# A nanobody against a Sphingomonas STAS/SEC14 domain protein

The target is a STAS/SEC14 domain-containing protein from Sphingomonas.

Target sequence: MYDVSFDHDAQLLAIRWHRIFTPDEVVAYTRDVMRQFLAAHFRPGYRLMIDMSACGPQAQETLAALAQHMGPFPKASRIAIVAISAVLRGQVRRVMTQSYMRLFDDAAAARGWVVE

Starting nanobody sequence: QVQLQESGGGLVQPGGSLRLSCSASGSTSRIYIMGWYRQALGKQRELVANILRDGVSSYIDSVKGRFTISRDNAKNMVYLQMNSLKPEDTAVYFCNAWLGGFNDDSDNYEYWGQGTQVTVSS

Structure prediction before any mutation:
Amino acid sequence: MYDVSFDHDAQLLAIRWHRIFTPDEVVAYTRDVMRQFLAAHFRPGYRLMIDMSACGPQAQETLAALAQHMGPFPKASRIAIVAISAVLRGQVRRVMTQSYMRLFDDAAAARGWVVE
Amino acid sequence: QVQLQESGGGLVQPGGSLRLSCSASGSTSRIYIMGWYRQALGKQRELVANILRDGVSSYIDSVKGRFTISRDNAKNMVYLQMNSLKPEDTAVYFCNAWLGGFNDDSDNYEYWGQGTQVTVSS
């Protein structure tokens, strides 16, 4: 469903989504990522990359679940999202309004920026 | 702004117990993870325990089975019950709170209390 990696040298949490999530899967996802975050001894101020290049548009109930359960997640200093679908990019852009957040269509470019 | 205030430190004999308290006040609605850290003289500050809003907790190995972190969300309080205290537990203990936030424009990531001294000595 997704892969999670921690790069301690770059202070990077990298997540790759292999498919779209249901609302119940969002709940399980956010709990699992939080558990791994704490076990990896990460702290607020980390770098976040989410690669959604394999994903299409997300259902509205899934977006609502993401907003509810990711809001409590520790604050990142930079957030890069990789998305290819035009509809998905529009969905993501609506919530990424701050200068520390950027949308990409290329994973290598995203990784290069988020770790700077 | 969030303010954290620790209390409950003191001098105790080896094998004794102490209970630390941390009161959070101010704009606390976005605090989802709280924890205790400690700093012994001449050492780096280290994690002791974290607790999520839902009560899920974690501990460093050296305190597992002896320390218990808990929280009362209605009172914005976090506690650290310290049992079977050892001289190695002597340190200043700091309360910590992490801000949650997606799309938050503040420069704040976390808050710290002022610390409370715990001394384990015969």

All structures and binding outcomes here are computational predictions, and none has been measured.

## 1. D105→W and E110→Q

With D105→W and E110→Q in CDR3, the nanobody is predicted to be a far worse binder than the starting design, which remains our baseline. Position 105 only grazes the target's K75 and Q98 with either side chain. E110, however, forms a salt bridge with target R43 that neutral glutamine cannot keep, and the binder's framework Y37 also loses its hydrogen bond to that arginine. The disruption around R43 is the likelier cause, though the two mutations are not separated.

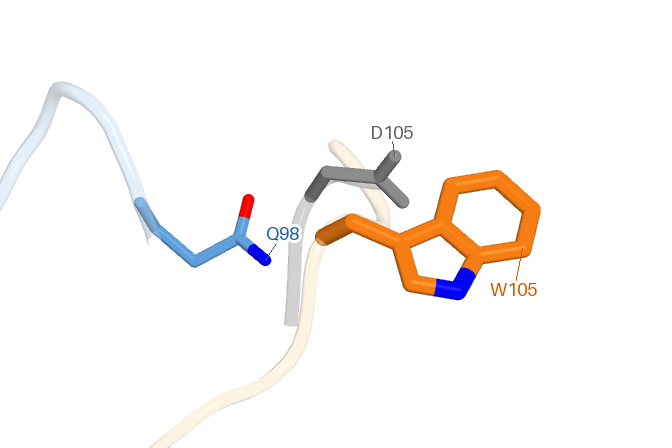
D105→W beside target Q98, with the old side chain in gray, the new one in orange and the target in blue. Here and below, any dashes link polar atoms that lie close in one sampled model; the text follows the consensus of the predictions, so the two can differ.

## 2. W98→V and N103→F

The CDR3 mutant carrying W98→V and N103→F is expected to gain affinity, and it becomes the baseline. Tryptophan spreads over the target's F37, L38, R43, P44 and P74, whereas valine keeps just the prolines, and the binder's I33 shifts from target M34 and P74 onto F37 and L38. At 103, a loosely placed asparagine gives way to a ring lying against target A67 and G71, whose small size leaves the surface accessible. Either the repacking or the added nonpolar contact could explain the gain.

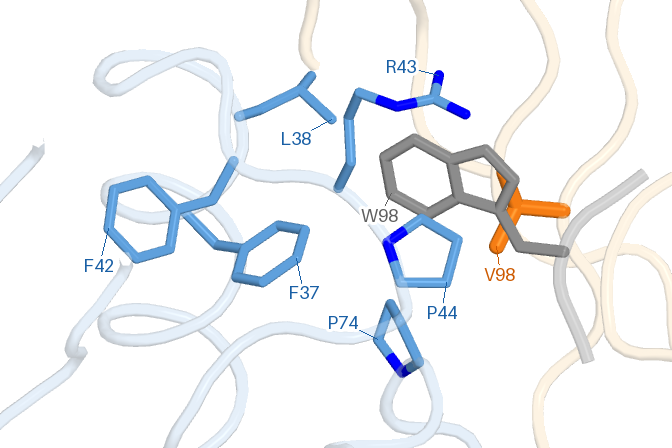
W98→V among target F37, L38, F42, R43, P44 and P74.

## 3. T28→V

With T28→V in CDR1, predicted binding holds steady, and the baseline is unchanged. Neither side chain makes a lasting contact with the target, so replacing a hydroxyl with a methyl here presumably has little to act on.

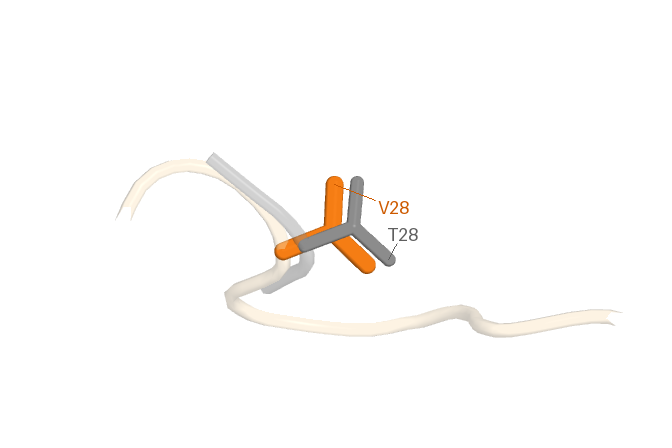
T28→V, with no target residue near enough to draw.

## 4. D104→E

The computed effect of D104→E in CDR3 is neutral, so aspartate stays. D104 makes backbone hydrogen bonds with the target's K75 and Y100, and glutamate retains the one to Y100. Bonding that runs through the backbone may explain why an extra methylene matters so little.

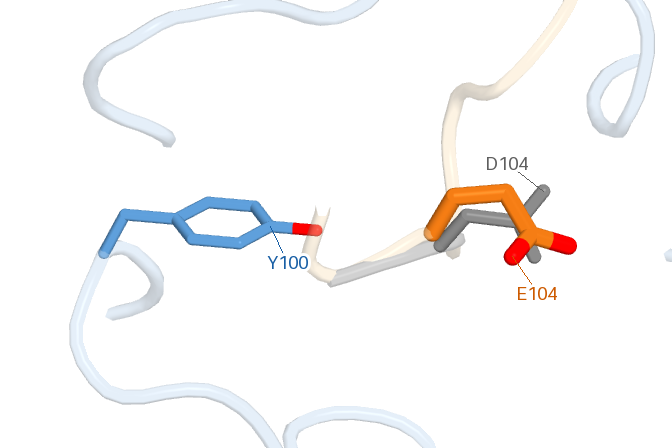
D104→E next to target Y100.

## 5. S58→E and D105→T

Combining S58→E in CDR2 with D105→T in CDR3 gives a worse predicted binder than the baseline, and neither is kept. S58 sits against target L38 and hydrogen-bonds to its backbone and to target H41. The longer glutamate touches L38 and A39 but makes neither bond, while threonine at 105 lets go of the packing against target Q98. Losing serine's short-range bonds is a plausible cost, but either mutation may contribute.

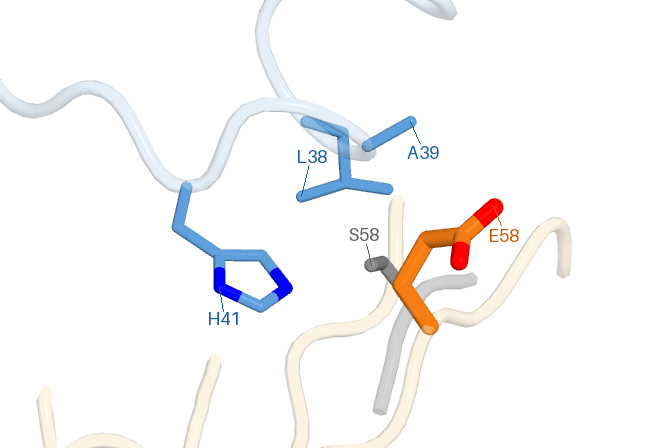
S58→E beside target L38, A39 and H41.

## 6. I33→F and E110→Q

The mutant with I33→F in CDR1 and E110→Q in CDR3 is expected to lose a great deal of affinity, and is dropped. Phenylalanine keeps the contacts with target F37 and L38 and adds M34, so there is no obvious packing loss. Glutamine still hydrogen-bonds to target R43, but the charge pairing is gone. Both mutants containing E110→Q so far fare very poorly, which points toward the salt bridge without isolating it.

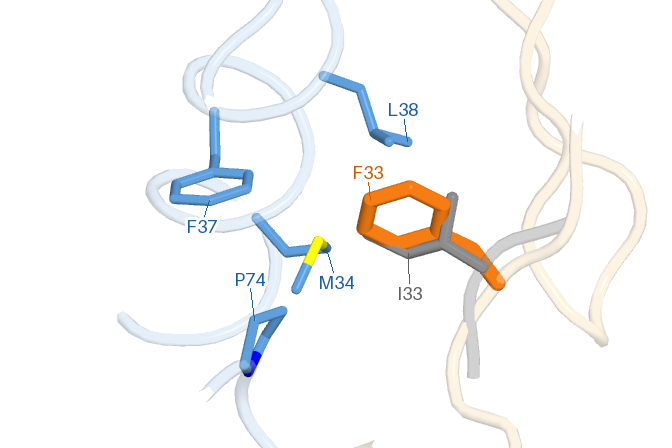
I33→F against target M34, F37, L38 and P74.

## 7. F102→Y and F103→I

With the adjacent CDR3 mutations F102→Y and F103→I, modelled binding deteriorates sharply, and both phenylalanines stay. F102 nestles among the target's L48, M70, G71, F73 and I79, secured by backbone hydrogen bonds with G71, F73 and Y100. Tyrosine only skims this site, perhaps because its hydroxyl is costly to bury in nonpolar surroundings. Isoleucine at 103 picks up a backbone bond to target Y100 but gives up the packing on A67 and G71, so the damage could come from both positions.

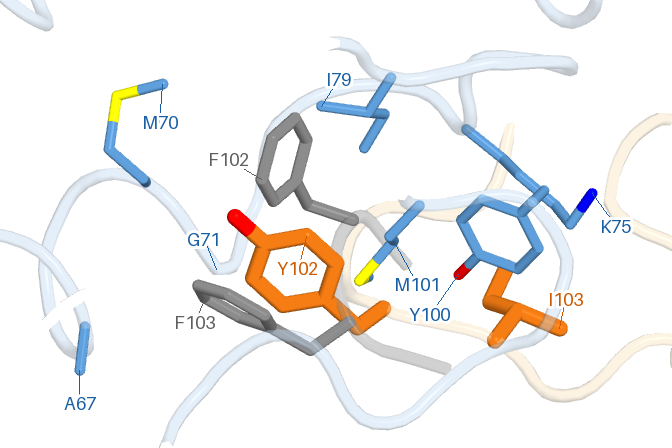
F102→Y and F103→I with target A67, M70, G71, K75, I79, Y100 and M101.

## 8. D104→S and E110→D

For D104→S together with E110→D, both in CDR3, the prediction is neutral and the baseline stands. Serine preserves the backbone hydrogen bonds with target K75 and Y100, suggesting that position 104 does not need a charge. Aspartate at 110, though shorter than glutamate, still forms the salt bridge with target R43 and also rests against P44.

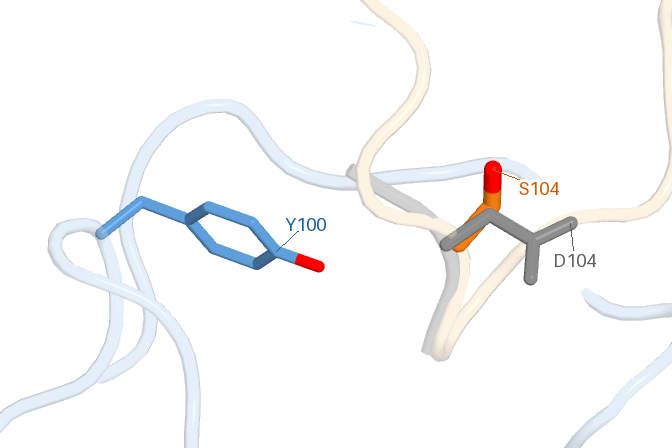
D104→S next to target Y100.

## 9. S58→D and S106→Y

The mutant with S58→D in CDR2 and S106→Y in CDR3 is modelled as a weaker binder than the baseline, so both serines remain. Aspartate keeps the hydrogen bond to target H41 but loses the one to the L38 backbone, possibly because a carboxylate cannot donate as a hydroxyl does. Tyrosine at 106 loses the backbone bond to target K75 and finds no stable replacement. Either loss could account for the result.

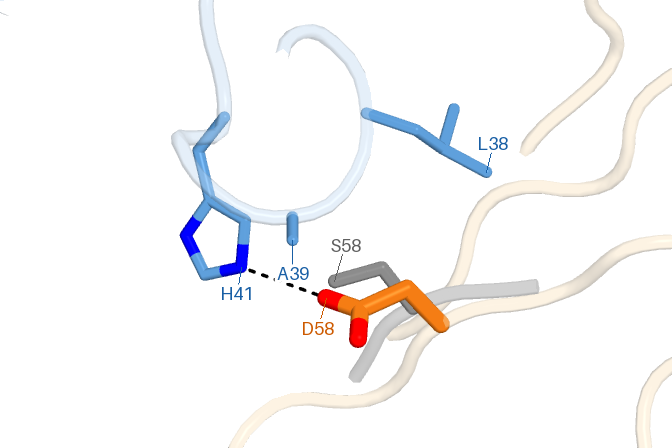
S58→D beside target L38, A39 and H41.

## 10. Y32→R and G101→R

With Y32→R in CDR1 and G101→R in CDR3, the nanobody is expected to keep about the same affinity, and neither mutation is adopted. R32 stays against target M34 but leaves P72. R101 retains the main-chain pairing with target F73 while losing that with G71, and the binder's F103 gains a backbone bond to target Q98. These changes may roughly cancel.

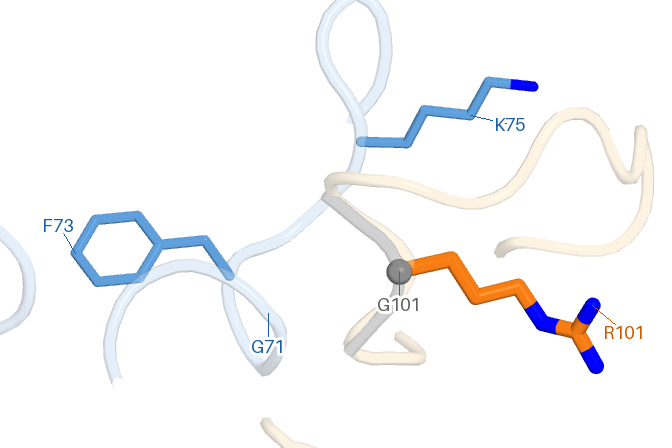
G101→R near target G71, F73 and K75.

## 11. I33→L and N50→Q

With I33→L in CDR1 and N50→Q in CDR2, predicted binding falls far below the baseline, and the pair is discarded. Both positions still contact target L38, but leucine no longer reaches target F37, and the binder's S58 loses its hydrogen bond to target H41. So large a penalty for conservative mutations suggests that the fit around L38 is sensitive to branching or length, though we cannot say at which position.

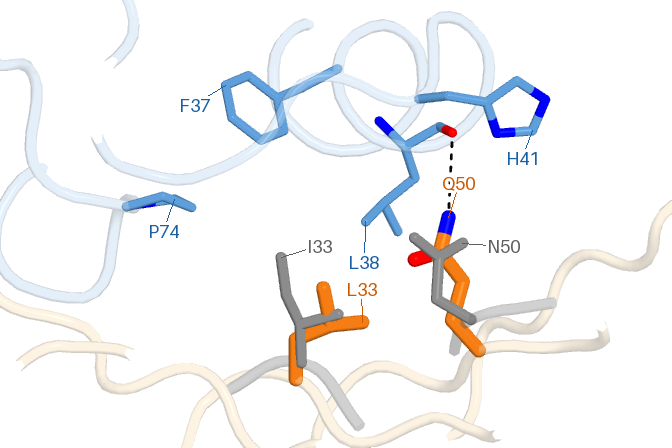
I33→L and N50→Q with target F37, L38, H41 and P74.

## 12. L99→D

The computed effect of L99→D in CDR3 is favorable, and this mutant becomes the baseline. Leucine only brushes target P74, and aspartate is just as loosely associated with F73, P74 and K75. The gains lie elsewhere: the binder's I33, Y37 and L52 now pack against the target's M34, R43 and R35, respectively, although binder G101 loses its backbone bond with F73. The benefit therefore looks indirect, perhaps a change in how the loop seats the nanobody.

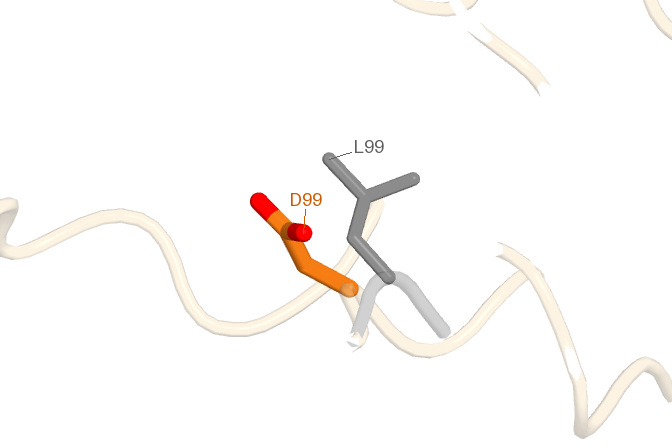
L99→D, with no target residue close enough to show.

## 13. S57→T

The CDR2 mutant S57→T is predicted to bind about as well as the baseline and is not carried forward. Both residues lie at the fringe of target L38, where the extra methyl seems to add little. The neighboring binder residue S58 regains a hydrogen bond to the L38 backbone, without evident benefit.

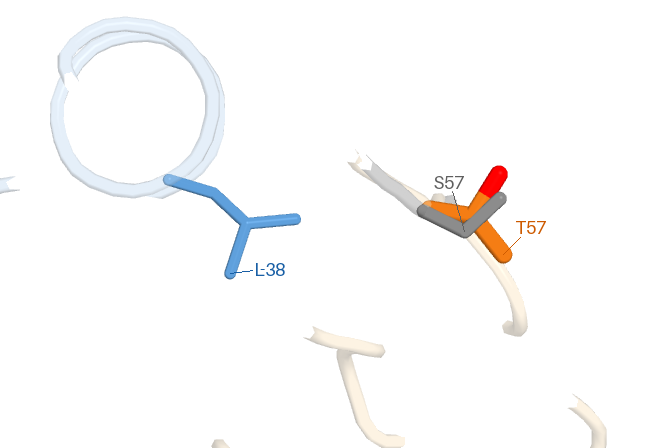
S57→T near target L38.

## 14. V98→A and Y109→V

Trimming CDR3 with V98→A and Y109→V is expected to cost affinity, so the baseline stays. Alanine keeps target P44 but no longer reaches P74, and valine at 109 keeps target P44 and K75 but leaves G45. The hydrogen bonds from binder Y37 to target R43 and from binder D104 to target K75 also disappear. One or both replacements are probably too small to cover this surface.

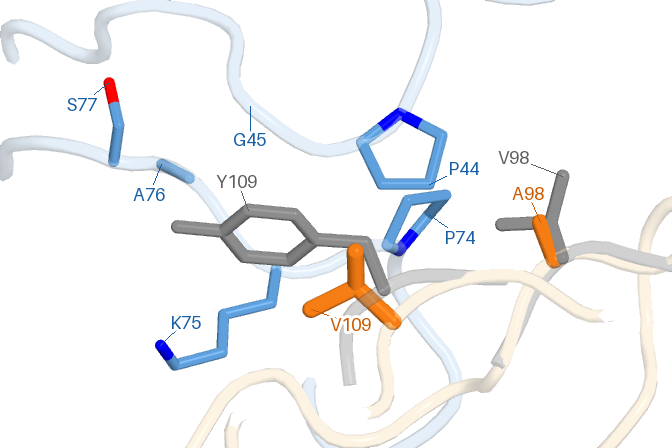
V98→A and Y109→V with target P44, G45, P74, K75, A76 and S77.

## 15. I33→Y and G100→N

With I33→Y in CDR1 and G100→N in CDR3, modelled binding deteriorates, and neither is retained. Tyrosine keeps target L38 but trades M34 and F37 for R43 and P44, while asparagine gains contact with target K75. The binder's CDR2 loosens its hold: L52 shifts from target R35 to P74, D54 loses its salt bridge with R35, and S58 loses its bond to target H41. Added bulk at either mutated site may be displacing that loop.

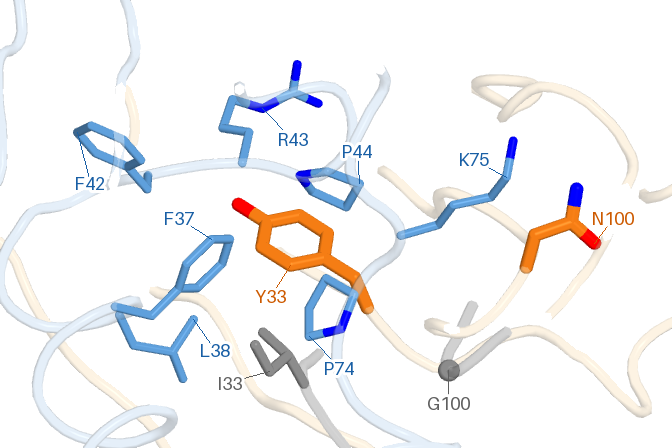
I33→Y and G100→N among target F37, L38, F42, R43, P44, P74 and K75.

## 16. I51→F and D99→Y

For I51→F in CDR2 with D99→Y in CDR3, the prediction is strongly unfavorable, and the baseline is kept. The original residues make only glancing contact with the target, and neither new ring engages it consistently. Meanwhile binder I33 comes off target F37 and L38, and binder L52 comes off R35. The larger side chains may disturb the way the loops present their other residues.

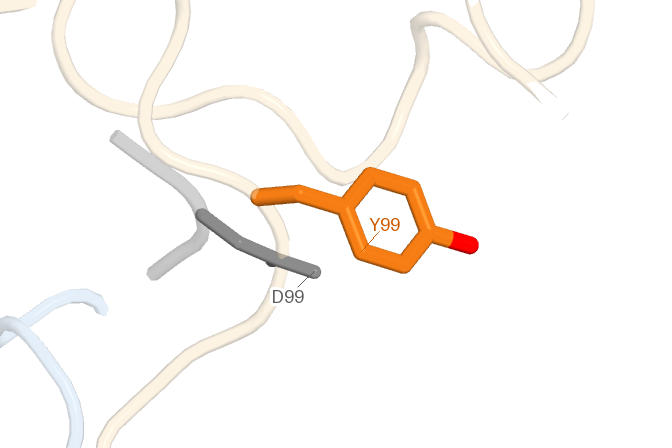
D99→Y, with no target residue within drawing range.

## 17. E110→D

On its own, E110→D in CDR3 is expected to preserve the baseline's affinity, and glutamate stays. Either acid forms the salt bridge with target R43 and lies against P44. Binder W112 gains contact with R43 as binder D104 loses its backbone bond to target K75. Set beside the glutamine mutants, this suggests that charge matters more than length at 110.

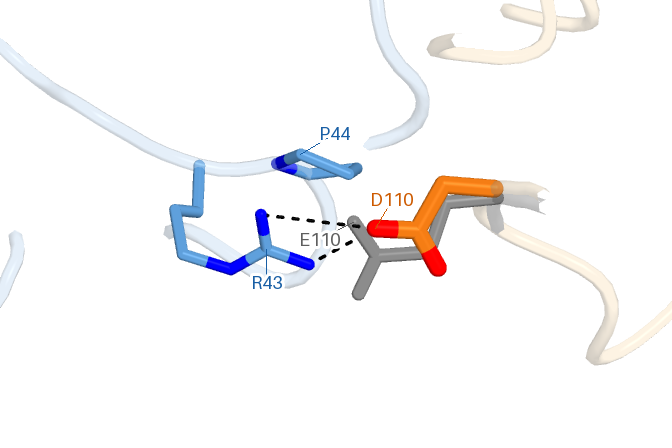
E110→D beside target R43 and P44.

## 18. T28→V and D99→P

The mutant with T28→V in CDR1 and D99→P in CDR3 is predicted to be a better binder, and both mutations enter the baseline. Position 28 remains off the interface, and proline only grazes target F73 and P74. Nearby, binder G101 gains main-chain hydrogen bonds with target G71 and F73, while F102 gives up its own to G71. Binder S58 also bonds to the backbone of target L38.

Because T28→V alone is neutral on an earlier baseline, proline is the likelier contributor. Its restricted backbone may hold CDR3 in a shape suited to pairing with the target.

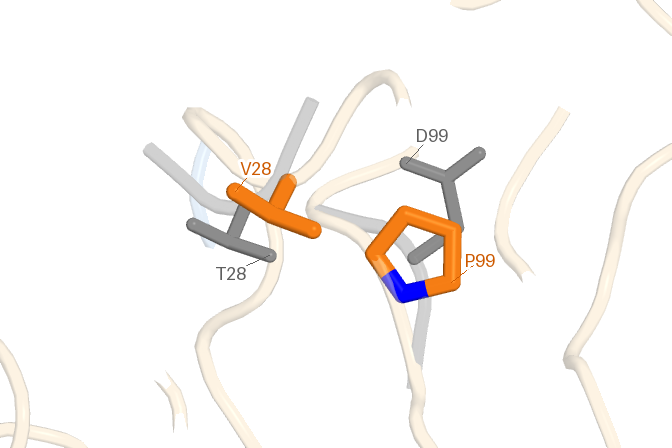
T28→V and D99→P, with no target residue near enough to draw.

## 19. Y32→L

The CDR1 mutant Y32→L is expected to lose affinity, so tyrosine stays. Its ring rests on target P72, whereas leucine moves to M34, F73 and P74. Binder I33 loses target M34, binder F103 loses target M70, and the backbone bond with target G71 passes from binder G101 to F102. Arginine at 32 also leaves P72, at no net cost in its double mutant, so these knock-on changes may matter more than the proline contact itself.

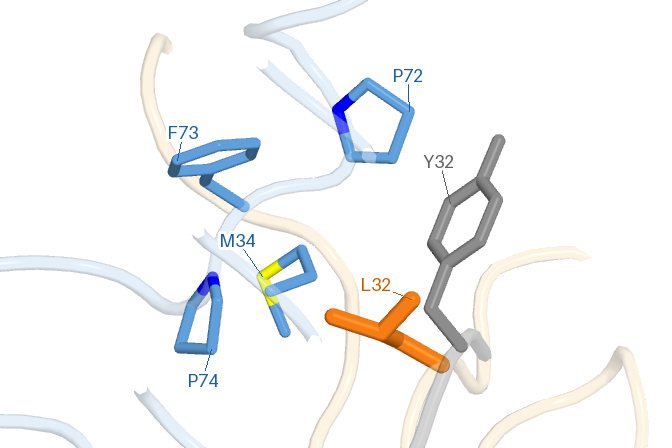
Y32→L with target M34, P72, F73 and P74.

## The resulting design and what the target wants

The best design is mutant 18, which carries T28→V, W98→V, L99→P and N103→F relative to the start and is predicted to bind far better than the starting nanobody.

Final sequence: QVQLQESGGGLVQPGGSLRLSCSASGSVSRIYIMGWYRQALGKQRELVANILRDGVSSYIDSVKGRFTISRDNAKNMVYLQMNSLKPEDTAVYFCNAVPGGFFDDSDNYEYWGQGTQVTVSS

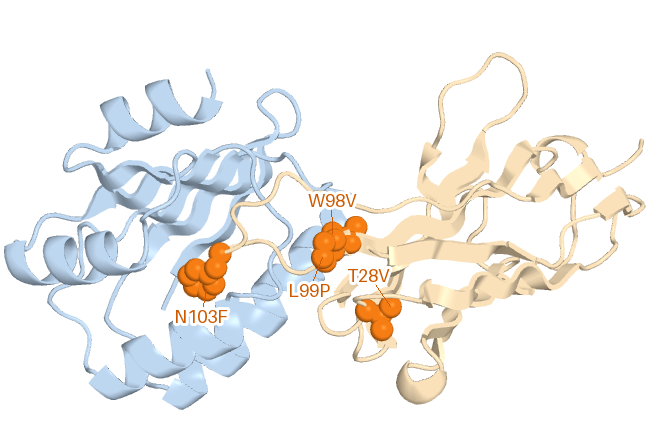
The final complex, with the target in pale blue, the binder in pale orange and the side chains that differ from the start as orange spheres.

The predictions favor a CDR3 that combines nonpolar packing with backbone hydrogen bonds. Binder F102 fills the site lined by target L48, M70, F73, I79 and M101, while binder F103 covers A67, M70 and G71, and G101 pairs with the target's main chain. Proline is the preferred residue of those tried at 99, apparently for loop shape. Around target P44, the favored arrangement is a compact valine at 98 and an aromatic residue at 109, with an acid of either length at 110 joining binder Y37 in holding target R43.

Along the target helix bearing M34, F37 and L38, the predictions favor isoleucine at binder position 33 and a small hydroxyl side chain at 58, with tyrosine preferred over leucine at 32. Binder positions 28, 57 and 104 tolerate the modest changes tried.

The changes to avoid, with the caution that they come from double mutants, are neutralizing 110, adding a hydroxyl at 102 while removing the ring at 103, placing an acid at 58, reshaping I33, shrinking 98 and 109 together, and putting aromatic rings at both 51 and 99.